Researcher: What surface does this 64-residue minibinder cover? Its target is a plastid lipid-associated protein/fibrillin conserved domain-containing protein from Synechococcales.

Target: MFNAETILALEQSARSQGSEIQPTSLVGVWRLKQTWTRDGNRPSPGTDPLLRSLGAQFSLSSSDDGWEIVNQVVLGALQLRFEGPARLSGSRPLLVFHFHTVKLMLGGITLLNRSIPEPPRQRQPFFALIATTADGQWLTARGRGGGLALWMKSALPSQ

Starting binder: MSKKEKEVYKILKKMVNEIVNKMYFILEDLSKDAVEEEKEVKNEVKEILLAYLLKEARKAMRKS

This is the structural model for those sequences.
């Protein structure tokens, strides 16, 4: 069972020895499963169940130009979607990202499509990655703001 | 009706604010680090999203 004590123990190991996460394991769609406050002693209030019920997810993809991250939620026929670049930094590693585009869509029709200016590098958000399983089924990290999160990889359709 | 709409408005406004703030930085509210243009974009998203959700909620209340 994934709980905060387990994640904190994994984090200690990642800080001392690195996470050993293979970058290719990060590619895919990650659905939000649980969040905790900074010290890990309680779930984040209020919005965690809401974000999960709305299908909060992020996806990572790679190409010749580098990594792309997409973060989205769905509210009925509405989709709120953020898109931007990502990179891996350091030995943990950090997943550093920012968004350059926000879209709000209704049934595939774009209601809003806005550019977002790139923040200075020292202000860019990141996740300090903690661990994933060997088969890449879950991922946990600590965000720049100190919160802990657990994602599960989205089920792939059968081939 | 007016009371019910005020309650729906409060719930939706809180929900929209928290979703947009947390989705902007993936689960965290780092809004104090945002530059002014980022705040303007975020507020525009909140306003449009809230207006649409209120419209849909009013429709649902009339049809029930």
């Amino acid at each position: 069972m994934f709980n905060a004590e387990t994640i904190l123990a994994l984090e200690q190991s990642a800080r001392s020895q690195g996470s050993e996460i293979q970058p290719t394991s990060l590619v895919g769609v990650w659905r939000l499963k649980q969040t905790w406050t900074r010290d890990g002693n309680r779930p984040s209030p209020g919005t965690d169940p809401l974000l999960r019920s709305l299908g909060a997810q992020f996806s990572l993809s790679s190409s010749d130009d580098g990594w792309e991250i997409v973060n989205q939620v769905v509210l009925g026929a509405l989709q709120l979607r953020f898109e931007g670049p990502a990179r891996l930094s350091g030995s943990r590693p950090l997943l550093v990202f920012h968004f350059h585009t926000v879209k709000l869509m209704l049934g595939g029709i774009t209601l809003l499509n806005r550019s977002i200016p790139e923040p200075p590098r020292q202000r860019q958000p990141f996740f300090a990655l903690i661990a994933t399983t060997a088969d890449g089924q879950w991922l946990t990290a600590r965000g720049r703001g100190g919160g802990l999160a657990l994602w599960m990889k989205s089920a792939l359709p059968s081939q | 009706m007016s009371k019910k709409e005020k309650e729906v408005y409060k719930i939706l406004k809180k929900m929209v604010n928290e979703i947009v703030n947390k989705m902007y930085f993936i689960l965290e509210d780092l809004s104090k680090d945002a530059v002014e243009e980022e705040k303007e974009v975020k507020n525009e998203v909140k306003e449009i999203l809230l207006a649409y959700l209120l419209k849909e909620a009013r429709k649902a209340m009339r049809k029930s």

Modeller: It covers a largely hydrophobic stretch of strands and the neighbouring helices and loops, using two helices and a connecting loop of its own. All structures and outcomes here are computed predictions, untested by experiment. Each mutant is built on and compared with the template, the best design so far.

Researcher: What's M23Q/I26G likely to do to binding?

Modeller: Likely nothing, so the template stays. In the binder's first helix, Gln23 keeps methionine's contacts with target Val73 and Phe82 and adds a hydrogen bond to Asn71. In the loop, Gly26 trades isoleucine's packing, including against target Phe97, Phe99 and Phe127, for a backbone hydrogen bond to Asn71. Gains and losses may cancel.

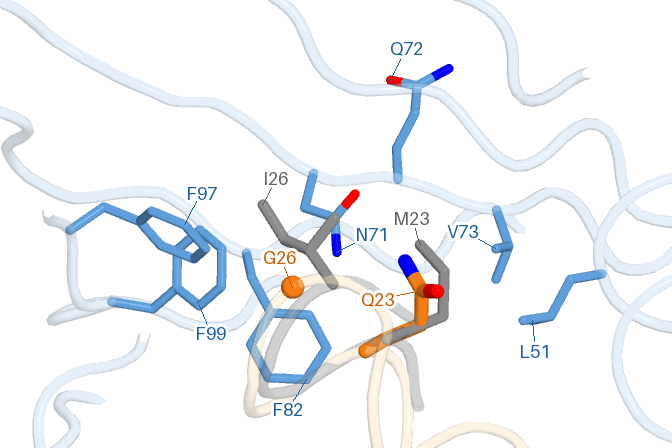
M23Q/I26G near target Asn71, Phe82 and Phe97, with old side chains gray, new ones orange and target residues blue. Throughout, dashed lines are the polar contacts of just the one model drawn; some don't hold up in repeat predictions, and the text doesn't count them.

Researcher: Should I expect V45F/I48M to boost binding?

Modeller: No, expect a decline. Val45 and Ile48, in the binder's second helix, rest against target Val102, Leu104 and Leu112. The mutant cannot be placed reliably, so its contacts are unknown, but phenylalanine may be too bulky here.

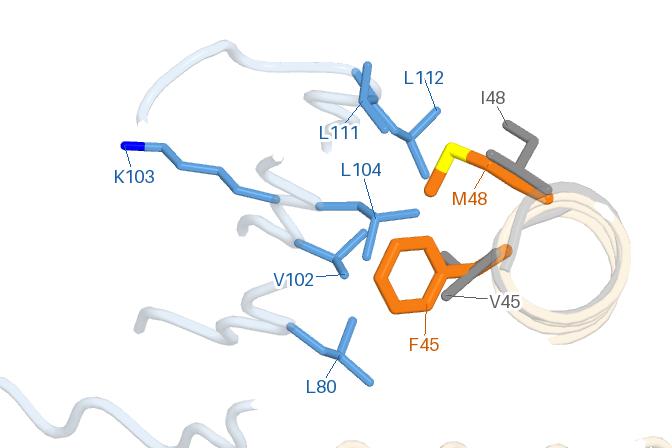
V45F/I48M laid onto the template's pose, near target Val102, Leu104 and Leu112.

Researcher: What's the binding verdict on L27F/L49D?

Modeller: Unfavorable: weaker predicted binding. The binder's loop residue Leu27 meets target Leu32, Thr35 and Trp151, while its Leu49 meets target Leu78 and Leu104. No dependable arrangement emerges for the mutant. Burying aspartate's charge among leucines is probably costly, though phenylalanine could contribute.

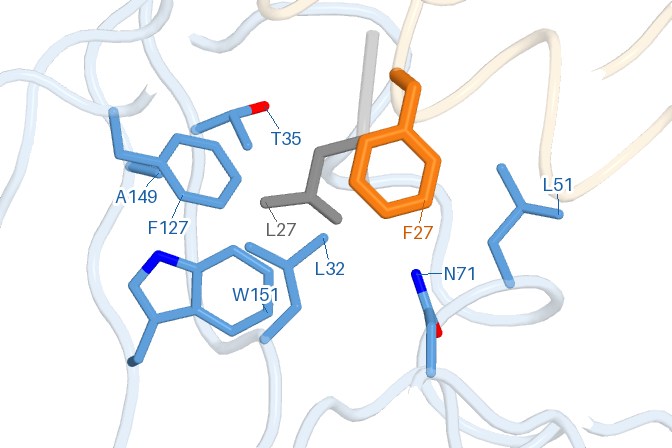
L27F near target Leu32, Thr35 and Trp151.

Researcher: Were the binder to carry E18K/I26G, how would it fare?

Modeller: Likely far better, and this becomes the template. In the binder's first helix, Glu18 lies against target Thr47, whereas Lys18 only grazes Gly46. Gly26 again swaps packing for a backbone bond to target Asn71. Elsewhere, binder Met23 gains target Leu51, and binder Glu38 forms a salt bridge with Arg123. Glycine may let the loop settle more comfortably, but neither mutation appears alone.

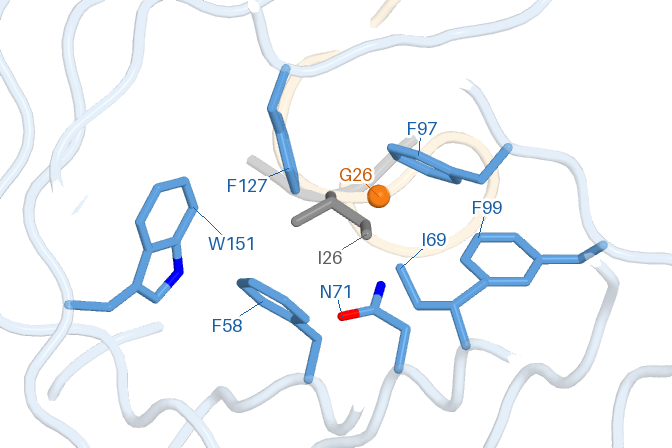
I26G near target Asn71, Phe97, Phe99 and Phe127.

Researcher: Does I19L/E28T bind more tightly or more loosely than this template?

Modeller: Far more loosely, by prediction. Binder residue 19 shifts from target Leu50 toward Val73 and Leu75, keeping Leu54. Thr28 lacks glutamate's hydrogen bonds to the target backbone from Arg144 to Gly147, and binder Gly26 loses its bond to Asn71. Either mutation could be unsettling the fit.

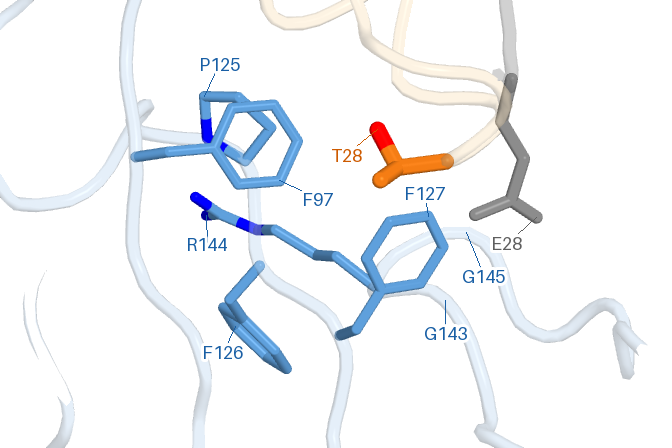
E28T near target Pro125, Gly143, Arg144 and Gly145.

Researcher: What is the net effect of G26S/V35D?

Modeller: A large predicted loss. Binder Ser26 touches target Phe127 instead of bonding to Asn71, and binder Glu28 loses its bond to Arg144. Loop residue 35 only skims target Arg123 in both designs, so serine seems the likelier cause, though that is an inference.

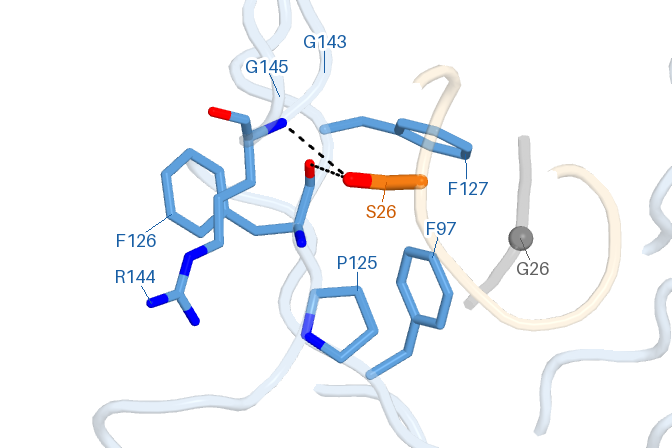
G26S near target Phe127 and Arg144, with the old binder laid onto the new pose.

Researcher: What's E38D/V45W likely to do to binding?

Modeller: Likely diminish it greatly. The template's Glu38 pairs with target Arg123, and its Val45 fits against Val102, Leu104 and Leu112. The mutant's placement is uncertain. Shorter aspartate may miss the arginine, and tryptophan, like phenylalanine earlier, may overfill the valine's site.

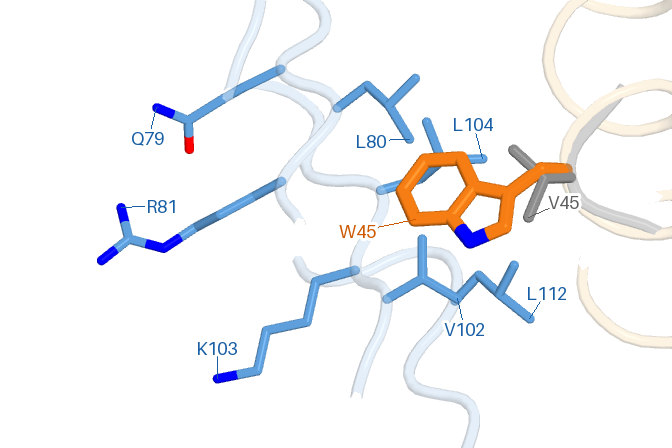
V45W laid onto the template's pose, near target Val102, Leu104 and Leu112.

Researcher: Should I expect M23L/Y24K to boost binding?

Modeller: No, expect a steep decline. Binder Met23 reaches target Leu51, Phe82 and the strand from Asn71 to Val73, while binder Tyr24 covers Phe82 and Ile116. With no trustworthy structure for the mutant, I can only suggest that branched leucine fits poorly or that lysine's charge is unwelcome on this oily patch.

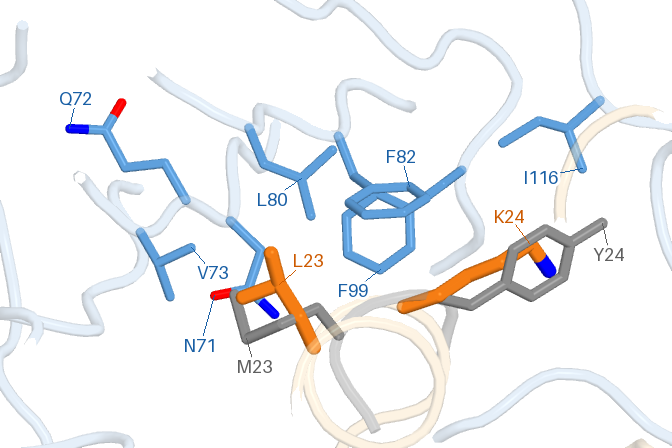
M23L/Y24K near target Val73, Phe82 and Ile116.

Researcher: What's the verdict on K22D/M23Q?

Modeller: Unfavorable: much weaker predicted binding. The template's Lys22 lies along target Thr47 and Leu51, next to its Met23, but the mutant's contacts are unresolved. Aspartate is short and a poor helix former. Glutamine, tolerated earlier alongside I26G, could also carry a cost that was masked there.

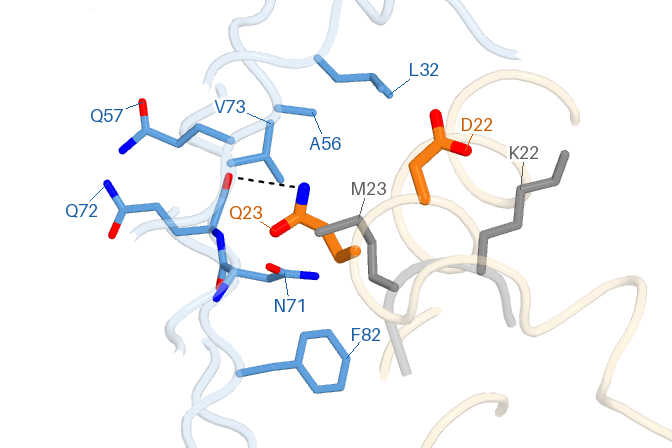
K22D/M23Q near target Asn71, Val73 and Phe82.

Researcher: How would a binder carrying E28Y/L30I fare against the template?

Modeller: Likely far worse. Binder Tyr28 abandons glutamate's bonds to the target's glycine-rich loop and merely brushes Ser44, while binder residue 30 moves from target Pro125 to Arg144. The binder's Gly26 and Leu27 also lose contacts, suggesting a wider disturbance of its loop.

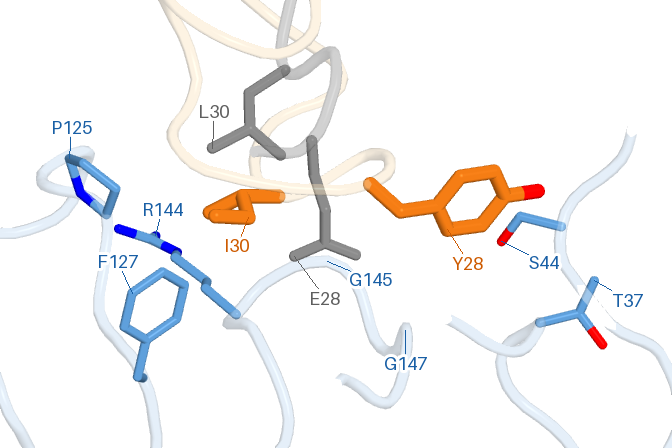
E28Y/L30I near target Ser44, Pro125 and Arg144.

Researcher: Would K42L/L49M bind more tightly or more loosely?

Modeller: More tightly, the prediction says, and it becomes the template. In the binder's second helix, Lys42 has no lasting contact, whereas Leu42 reaches target Phe82. Met49 keeps target Leu75 and Leu78 and adds Leu104. Binder Met23 and Tyr24 also gain packing. Fuller hydrophobic coverage plausibly outweighs some lost loop hydrogen bonds, although the credit belongs to the pair.

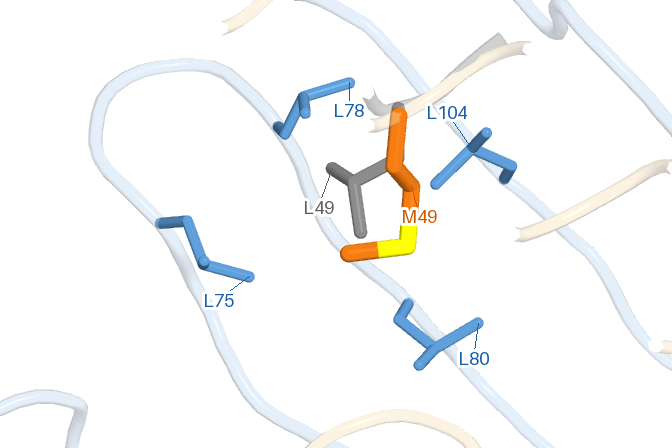
L49M near target Leu75, Leu78, Leu80 and Leu104.

Researcher: What is the net effect of A34I/E38Y?

Modeller: A net loss in modelled binding. Binder Tyr38 lies against target Ile116, Pro117 and Pro119 but gives up glutamate's salt bridge to Arg123. In the binder's loop, Ile34 loses alanine's faint touch on that arginine, and Asp33 its backbone bond to it. The extra packing apparently fails to compensate.

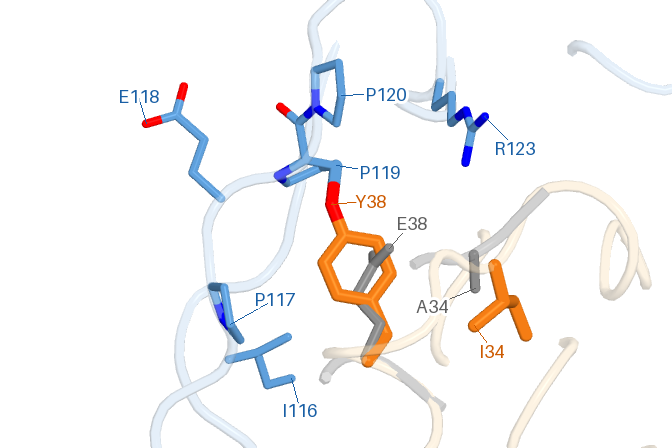
A34I/E38Y near target Ile116, Pro117 and Arg123.

Researcher: What's M23G/G26I likely to do?

Modeller: Likely nothing, so the template stands. Binder Gly23 keeps the backbone bond to target Asn71 but sheds methionine's packing, while Ile26 fills the site around target Phe58, Phe97, Phe99 and Phe127 that glycine hardly reaches. One hydrophobic side chain may substitute for the other.

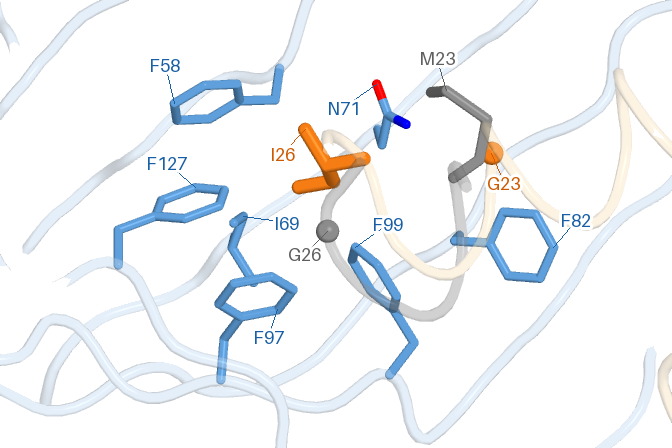
M23G/G26I near target Phe58, Asn71, Phe97 and Phe127.

Researcher: Should I expect a boost from Y24F/V35D?

Modeller: No, expect no change. Binder Phe24 retains target Phe82 and Ile116 but loses Phe99, and Asp35 turns a glancing contact with target Arg123 into a salt bridge. Tyrosine's hydroxyl looks dispensable, and tolerance of aspartate here adds to the suspicion on serine in G26S/V35D.

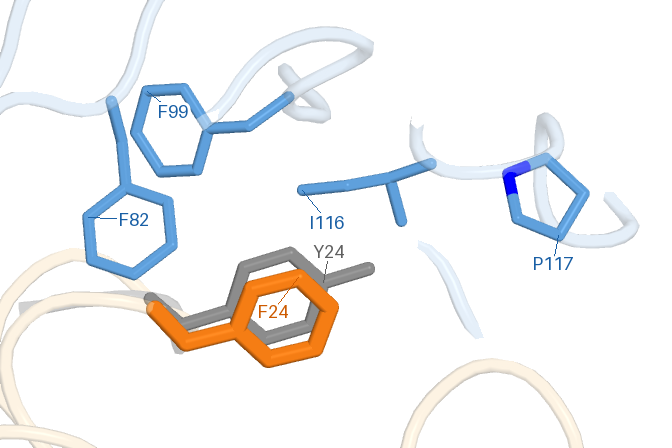
Y24F near target Phe82, Phe99 and Ile116.

Researcher: What's the binding verdict on K22E/V35T?

Modeller: Indifferent: no real change is predicted. Binder Glu22 loses lysine's contact with target Leu51 but hydrogen bonds to Thr47, while Thr35, like valine, stays at the fringe near target Arg123. Negative charge at position 22 therefore seems insufficient to explain the K22D/M23Q result.

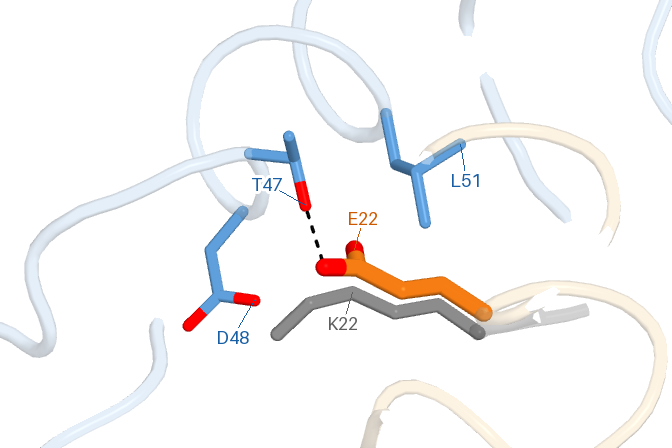
K22E near target Thr47, Asp48 and Leu51.

Researcher: Were the binder to carry E28A/V41I, how would it fare?

Modeller: Likely on par with the template, which stays. Binder Ala28 loses the hydrogen bond to target Gly147, while Ile41 keeps valine's contact with target Arg114 and adds Ile116. Either these offset each other or glutamate matters little here, so lost bonds alone may not explain the Thr28 and Tyr28 mutants.

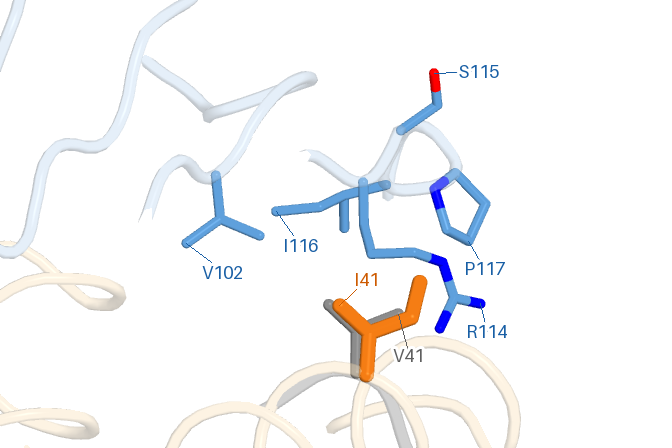
V41I near target Arg114 and Ile116.

Researcher: Which design ranks highest overall?

Modeller: The one carrying E18K/I26G/K42L/L49M, predicted to bind far better than the start, with a confidently modelled interface.

Its sequence: MSKKEKEVYKILKKMVNKIVNKMYFGLEDLSKDAVEEEKEVLNEVKEIMLAYLLKEARKAMRKS

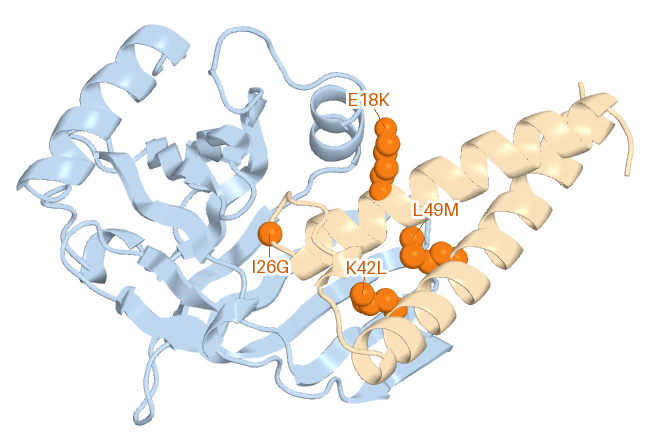
The whole final complex, with the target pale blue, the binder pale orange and the side chains changed by E18K/I26G/K42L/L49M as orange spheres.

Researcher: What does this target want from a binder?

Modeller: The predictions favor broad hydrophobic coverage by side chains of fitting size. On the binder's first helix, that means Met23 against target Val73 and Phe82, with an aromatic ring at 24. On the second, it means Leu42 against target Phe82, compact Val45, and Ile48 and Met49 along the leucine-rich strands. At the edge, binder Glu38 complements target Arg123.

In the binder's loop, they favor Leu27 near target Trp151, and glycine at 26 alongside Met23, although Ile26 with Gly23 does about as well. Binder positions 22, 35 and 41 accept some variation, and 28 accepts glutamate or alanine.

They disfavor designs with aromatics at 45, charge at 24 or 49, aspartate or tyrosine at 38, serine at 26, and threonine or tyrosine at 28. Because the mutations come in pairs, each of these warnings about a single position remains an inference.